Substitutions in a minibinder against a DUF1330 domain-containing protein

The binder covers a mostly helical surface on a DUF1330 domain-containing protein from Alphaproteobacteria, where proline, alanine, valine and leucine side chains lie among charged glutamates.

Target sequence: MGKAFIVPAYLGSPQPERLAEYAGPVRTAIEANDGRFIVRCLSAHTYEDGLSERTIIGEFACVEQAMAAYESPAYQVTRELLGPANRDVSVNEQAD

Starting binder, 86 residues: SKAALARAAKLKKTVNTLKPLIRFGVKRVFKTKDEDKIKKGIKRIKKIIKKGGKLVAKEFNDPKLDKKVEKILLKSLKEVVKEARQ

The two are predicted to dock like this:
Amino acid sequence: MGKAFIVPAYLGSPQPERLAEYAGPVRTAIEANDGRFIVRCLSAHTYEDGLSERTIIGEFACVEQAMAAYESPAYQVTRELLGPANRDVSVNEQAD
Amino acid sequence: SKAALARAAKLKKTVNTLKPLIRFGVKRVFKTKDEDKIKKGIKRIKKIIKKGGKLVAKEFNDPKLDKKVEKILLKSLKEVVKEARQ
Repeated sequence: MGKAFIVPAYLGSPQPERLAEYAGPVRTAIEANDGRFIVRCLSAHTYEDGLSERTIIGEFACVEQAMAAYESPAYQVTRELLGPANRDVSVNEQAD
Repeated sequence: SKAALARAAKLKKTVNTLKPLIRFGVKRVFKTKDEDKIKKGIKRIKKIIKKGGKLVAKEFNDPKLDKKVEKILLKSLKEVVKEARQ
């Protein structure tokens, strides 16, 4: 069982102000749950219908930890304070 | 016991992580001078705090933590709002 990642899928037009405000509190929630950032930047390139969004991908030791981080009080309070964003979130395992 | 001390430390860390999020929320509420919008924003943060208490109670499998955490966070909210109004 390898590492796991919290991965966004952006669903529509960017909301730059909201996404920028999301970064700090999301970082707090990830770090409070023993995660770390592996991506925290604007897209370097986009292909097809890709959206150029400020992307944060969190890395965790396992799927259970990534799920616990998303479900944690810190992450959920953050989501409630900021309201919905035009993105969904998945938990994915490291390849290999 | 060591297990009890570790659990208490984890609970304290969890609550201390939530306090800065309350401060962040209040900062957003006070971006306006419209008192009606401020009041609505504070009311919404109180509802979020209530949810936060339930989430802590669930995480620690201790229903008594629901209201205990809510009380701590509401006290923190009151202090932060007072600072923001000065």

Binder helix 1 lays Leu18, Leu21 and Phe24 across a patch that includes target Pro25, Pro73, Ala74 and Val77, while helix 2 runs along the target from Pro73 to Leu81. All structures and effects here come from comparing computer predictions, and none is measured. Each candidate is made from the current lead, initially the starting binder, and judged against it.

Q: What does L18I/R28K do in helix 1?

A: Predicted binding is about the same, so the lead stays. Ile18 keeps target Pro73 and Val77 but loses Ala74. Lys28 trades a salt bridge with target Glu21 for a hydrogen bond to the Leu81 backbone, and binder Lys10 pairs with target Asp34. Gains and losses may cancel.

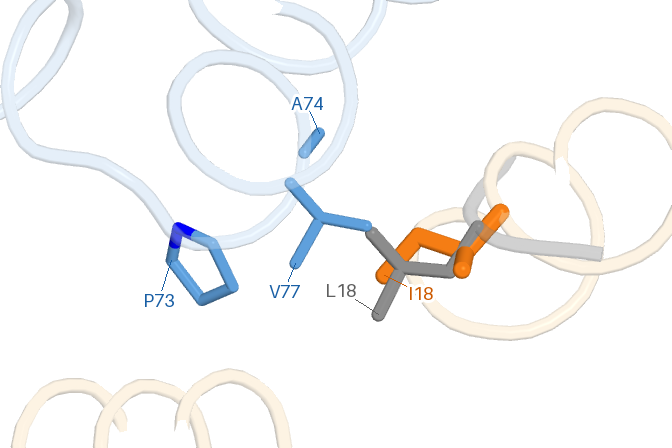
L18I beside target Pro73, Ala74 and Val77, with the old binder laid onto the new pose (old side chain gray, new orange, target residues blue). Only one of the repeated predictions is pictured each time, with dashes for its possible hydrogen bonds; the text counts only contacts that most of the models share.

Q: How does F24H/V56P fare?

A: It is predicted to weaken binding greatly and is dropped. Binder Phe24 lay against target Glu21, Pro25 and Leu82, and binder Val56 against target Pro73, but the candidate cannot be placed reliably. Histidine is more polar and proline disrupts helices, so either could be responsible.

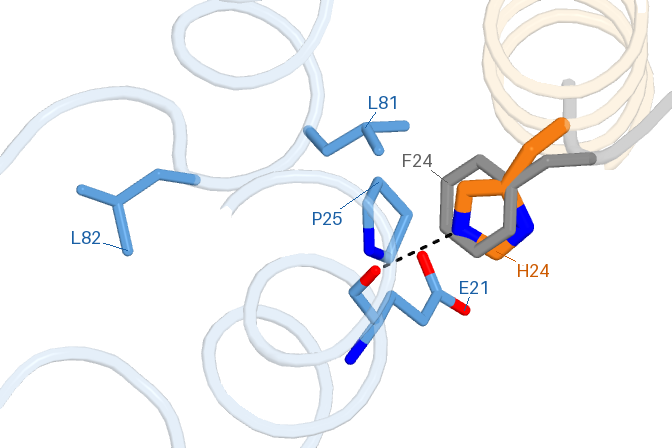
F24H with target Glu21, Pro25, Leu81 and Leu82.

Q: What follows from R44W/L55V in helix 2?

A: Predicted binding hardly moves, and neither substitution is kept. Trp44 rests on target Leu81 in place of arginine's hydrogen bond to the Glu80 backbone, perhaps an even trade. The smaller Val55 still reaches target Pro73 and Gln76.

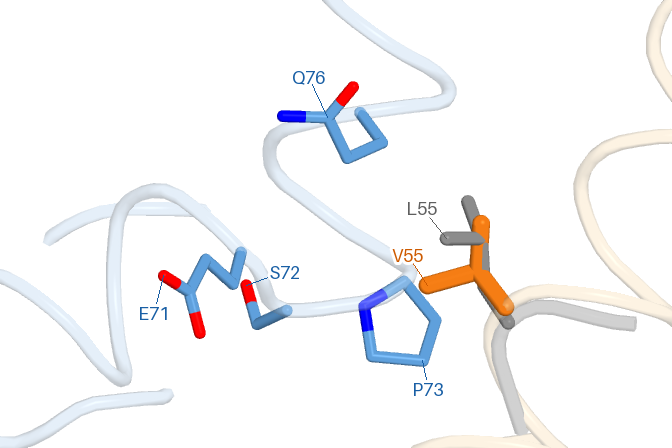
L55V near target Glu71, Ser72, Pro73 and Gln76.

Q: And R28F/I45V?

A: This candidate is predicted to bind about as well as the current lead, which stays. Phe28 gives up the salt bridge with target Glu21 and lies against Arg18, Glu21 and Tyr22, so aromatic packing may compensate. Binder position 45 still only grazes target Leu81.

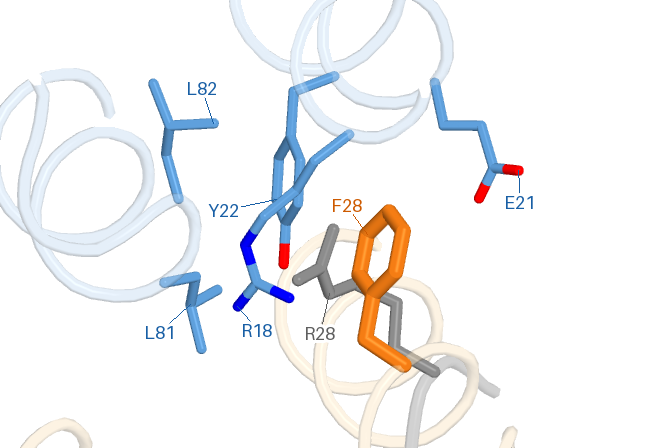
R28F among target Arg18, Glu21, Tyr22, Leu81 and Leu82.

Q: What is the effect of P20K/I45L?

A: The pair is predicted to strengthen binding and becomes the current lead. Binder position 20 has no consistent target contact before or after, and position 45 still just brushes target Leu81. Elsewhere, binder Lys13 gains target Ala32, and binder Phe24 exchanges target Leu82 for Tyr22. Removing a proline may let helix 1 settle better, though the two substitutions are not tested separately.

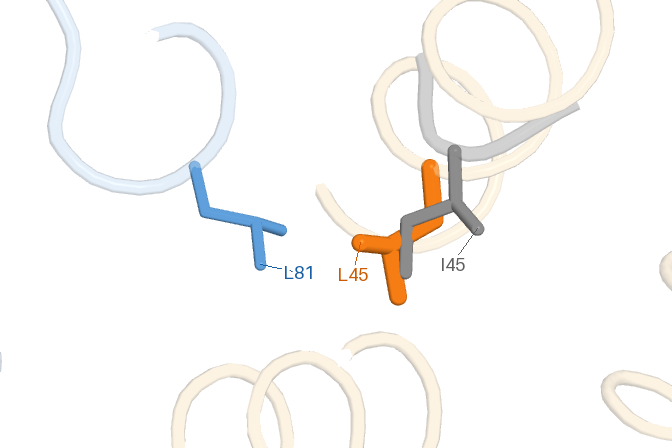
I45L beside target Leu81.

Q: What does T17N/F24M bring to helix 1?

A: Weaker binding is predicted, so it is set aside. Asn17 leaves target Ala32 for Pro25 and Thr28, hydrogen bonding to the Pro25 backbone. Met24 keeps target Tyr22 and Pro25 but loses Glu21. Binder Lys13 also loses target Ala32, and the new contacts apparently fail to cover these losses.

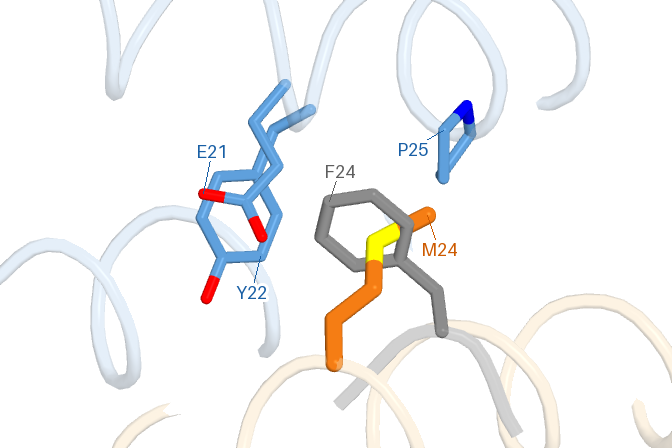
F24M with target Glu21, Tyr22 and Pro25.

Q: How does K51Y/E59K compare?

A: It leaves predicted binding essentially unchanged and is not adopted. Tyr51 still touches target Glu80, without lysine's salt bridge, and position 59 meets target Pro73 despite its reversed charge. Neither original charge seems essential here.

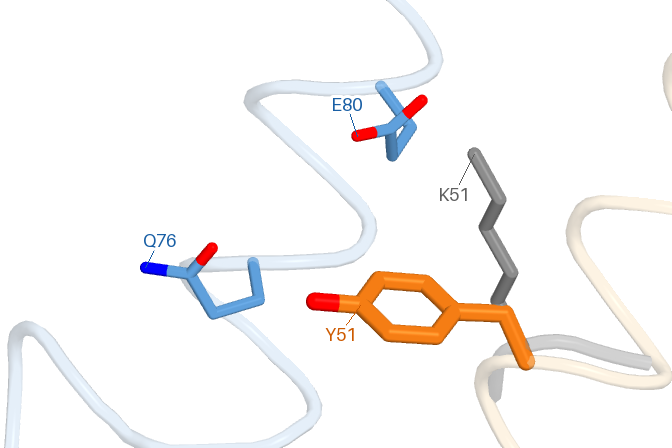
K51Y beside target Gln76 and Glu80.

Q: What happens with L21A/L55I?

A: Binding is predicted to weaken sharply, and the lead holds. Binder Leu21 spanned target Pro25, Ala74 and Val77, whereas alanine reaches only Pro25. Ile55 exchanges target Pro73 for Val77, the binder shifts, and its Leu18 and Phe24 lose contacts too. A likely cause is the loss of a side chain long enough to bridge both target helices.

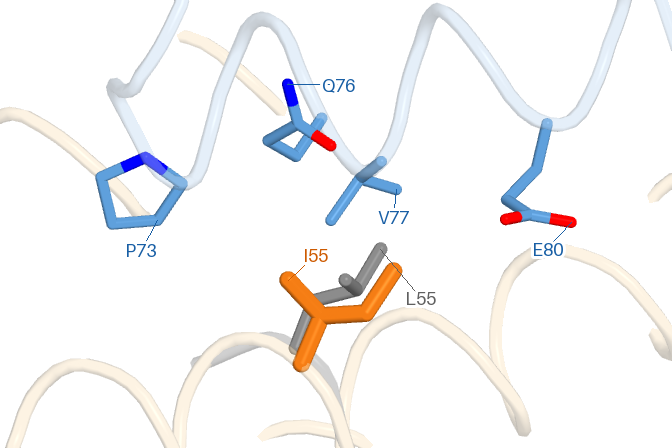
L55I near target Pro73, Gln76, Val77 and Glu80, with the old binder laid onto the new pose.

Q: What about K31N/L55V?

A: It is predicted to weaken binding and is discarded. The shorter, neutral Asn31 loses the salt bridge to target Glu21, while Val55 retains target Pro73 and Gln76. Since L55V appeared in an earlier neutral pair, suspicion falls on K31N.

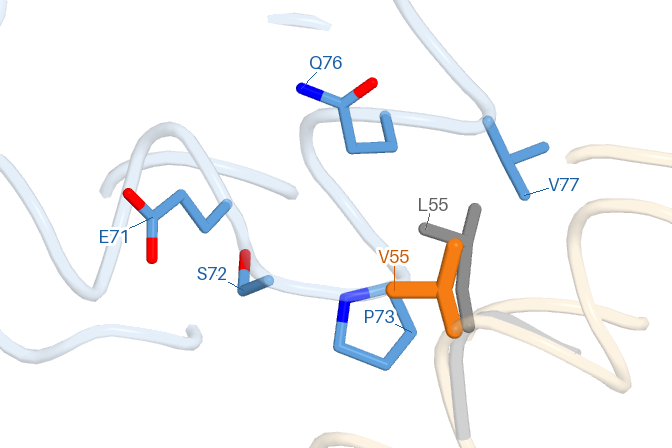
L55V with target Glu71, Pro73, Gln76 and Val77.

Q: Where does K31N/I48L land?

A: Predicted binding weakens, leaving the lead in place. Asn31 again loses target Glu21. Leu48 holds target Glu80 and Leu81 but not Val77, and binder Arg44 loses its hydrogen bond to the target backbone. The shared K31N may be costly in this lead, although I48L could contribute.

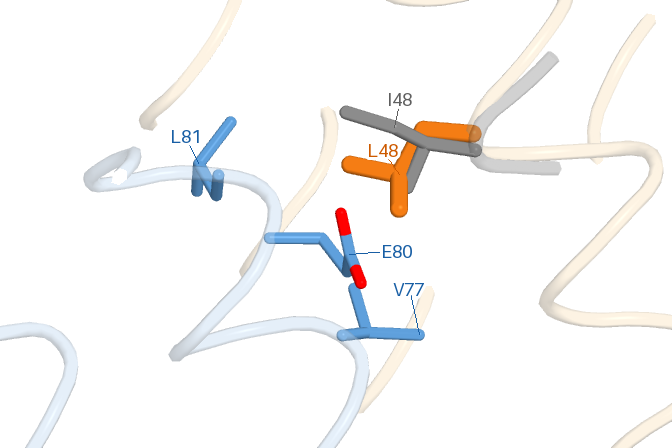
I48L beside target Val77, Glu80 and Leu81.

Q: What does L18K/L55G do?

A: A large loss of binding is predicted, and the candidate is dropped. Both binder leucines covered target Pro73, with Val77 and Gln76 alongside, and no dependable complex emerges without them. Lysine brings charge to a nonpolar patch, while glycine removes a side chain and may loosen helix 2.

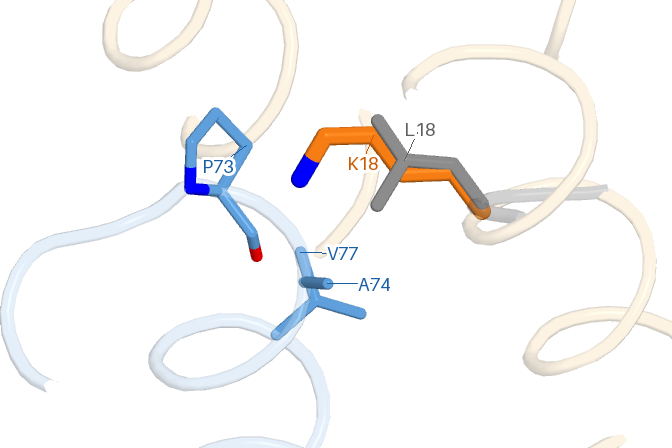
L18K near target Pro73, Ala74 and Val77, with the candidate laid onto the earlier design's pose.

Q: How does F24K/G52Y turn out?

A: It is predicted to weaken binding severely and goes no further. Binder Phe24 covered target Glu21, Tyr22 and Pro25, and binder Gly52 skimmed target Val77. The new arrangement is uncertain, but lost aromatic packing or crowding by the bulky tyrosine could explain the result.

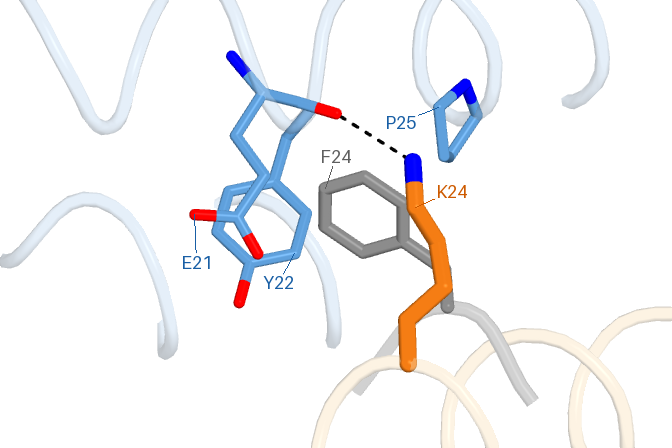
F24K with target Glu21, Tyr22 and Pro25.

Q: What comes of R44H/I48N in helix 2?

A: Much weaker binding is predicted, so the lead stands. Binder Arg44 hydrogen bonded to the target Glu80 backbone, and binder Ile48 sat on target Val77, Glu80 and Leu81. The candidate finds no trustworthy placement. Because position 44 tolerated tryptophan earlier, polar asparagine on this hydrophobic patch is the likelier problem.

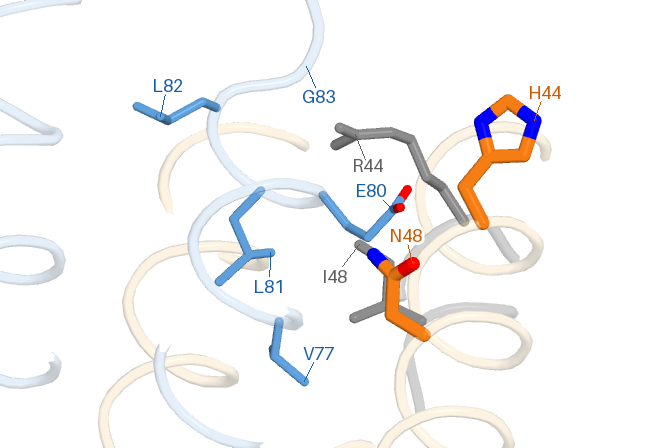
I48N and R44H near target Val77, Glu80, Leu81, Leu82 and Gly83.

Q: What is the result of D36G/K78E?

A: No appreciable change in binding is predicted, and neither is retained. These positions, in binder helices 2 and 3, make no lasting target contact in either form.

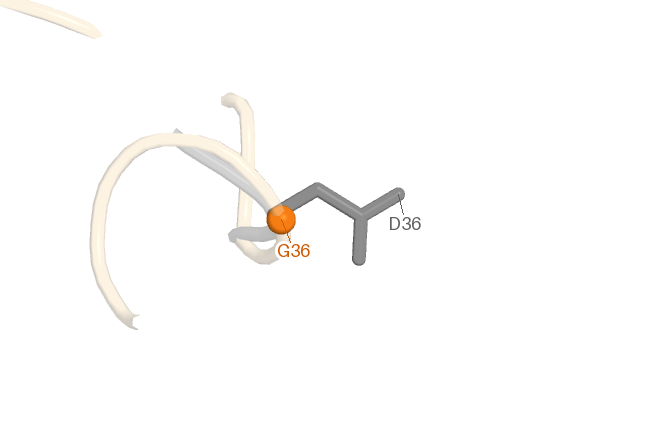
D36G, with no target residue close enough to draw.

Q: How about L18T/L55M?

A: Predicted binding stays level, and the lead is unchanged. Thr18 keeps target Pro73 but loses Val77, and Met55 moves from target Pro73 and Gln76 to Glu71. The binder shifts, bringing its Leu21 onto target Thr28 and Ala29, which may offset the losses.

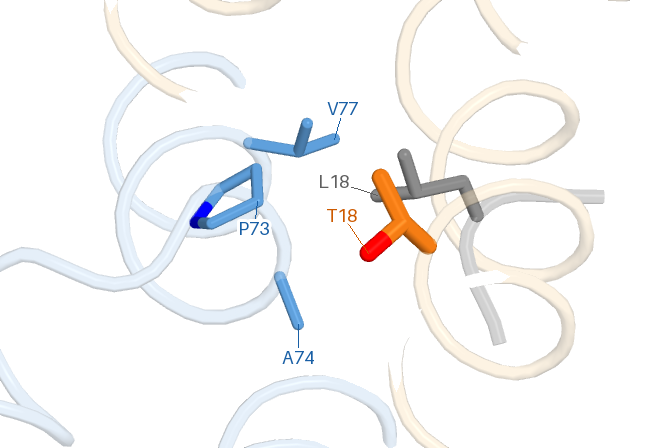
L18T beside target Pro73, Ala74 and Val77.

Q: What does F24M/G25A do in helix 1?

A: It is predicted to strengthen binding and joins P20K/I45L in the current lead. Met24 leaves target Glu21 and Tyr22 to lie on Gly24 and Pro25, while binder Ala25, like the glycine, only grazes target Leu81. Binder Leu18, Leu21 and Arg28 gain target Ala74, Thr28 and Ala20 respectively, although binder Arg28 and Lys31 lose their salt bridges to target Glu21. Alanine may steady the helix and improve packing. F24M also appeared in a losing pair, so methionine alone cannot be credited.

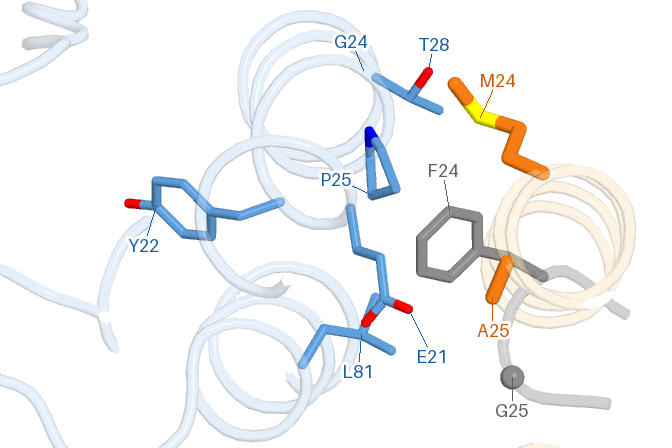
F24M and G25A among target Glu21, Tyr22, Gly24, Pro25, Thr28 and Leu81.

Q: How does L45N/E59L fare in helix 2?

A: The prediction is far weaker binding, and the pair is rejected. Asn45 still brushes target Leu81 and Leu59 still meets target Pro73, so their own contacts explain little. Binder Leu18 and Leu21 lose target Ala74 and Val77 respectively, perhaps because a polar residue at 45 unsettles the binder's own packing.

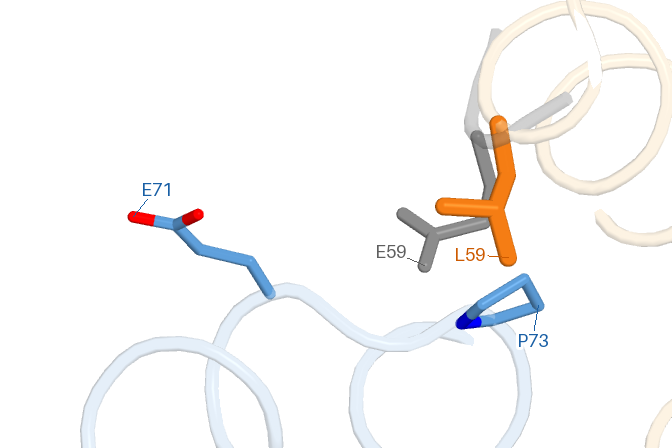
E59L near target Glu71 and Pro73.

Q: What follows from K13A/L18V?

A: Binding is predicted to be much the same, so the lead remains. Ala13 loses lysine's packing and backbone hydrogen bond with target Ala32. Val18 keeps target Pro73 and Ala74 without reaching Val77. Those lost contacts appear dispensable here.

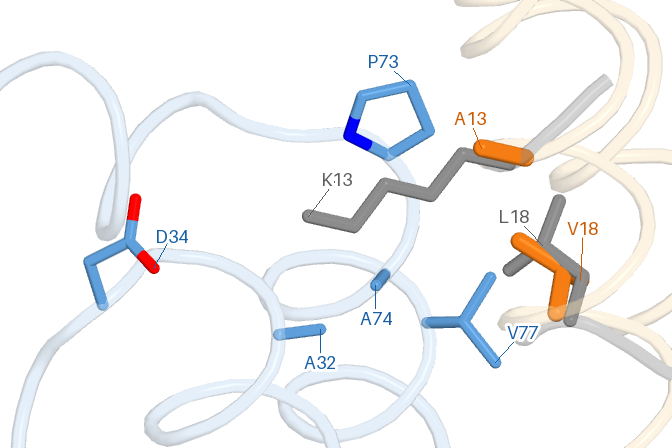
L18V and K13A with target Ala32, Asp34, Pro73, Ala74 and Val77.

Q: And K51R/E59N?

A: This pair is predicted to weaken binding greatly and is not kept. Arg51 preserves the salt bridge to target Glu80 but no longer packs against it, Asn59 still touches target Pro73, and binder Leu21 loses target Val77. These modest changes do not readily explain so large an effect.

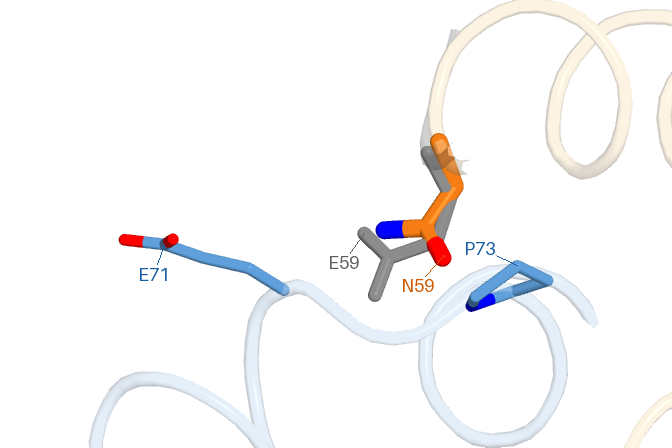
E59N beside target Glu71 and Pro73.

The best design overall carries P20K/F24M/G25A/I45L. It is predicted to bind far more strongly than the starting binder, with a confidently modelled interface.

Final sequence: SKAALARAAKLKKTVNTLKKLIRMAVKRVFKTKDEDKIKKGIKRLKKIIKKGGKLVAKEFNDPKLDKKVEKILLKSLKEVVKEARQ

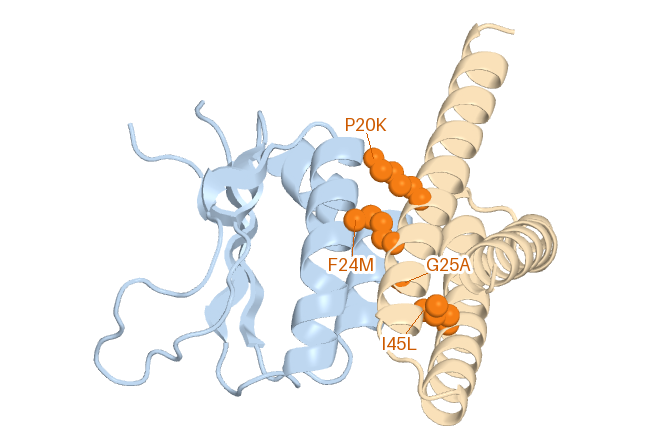
The whole final complex, target pale blue and binder pale orange, with side chains that differ from the start as orange spheres.

The predictions favor a binder that covers target Pro25, Pro73, Ala74, Val77 and Leu81 with nonpolar side chains. Since substitutions come in pairs, each position's needs are inferred. Binder Leu21 seems to need its reach across both target helices, and Ile48 its hydrophobic bulk. Position 24 suits phenylalanine, or methionine alongside Ala25, while positions 18 and 55 accept several uncharged side chains. Helix-friendly residues at 20 and 25 and an aliphatic residue at 45 are also favored.

At the edge of the final interface, binder Arg44 pairs with target Glu21 and hydrogen bonds to the Glu80 and Leu81 backbone, and binder Lys51 pairs with target Glu80, though individual salt bridges often appear replaceable. The predictions argue against shrinking binder position 21, placing lysine at 18 or 24, putting asparagine at 31, 45 or 48, crowding position 52, or introducing glycine or proline where helix 2 meets target Pro73.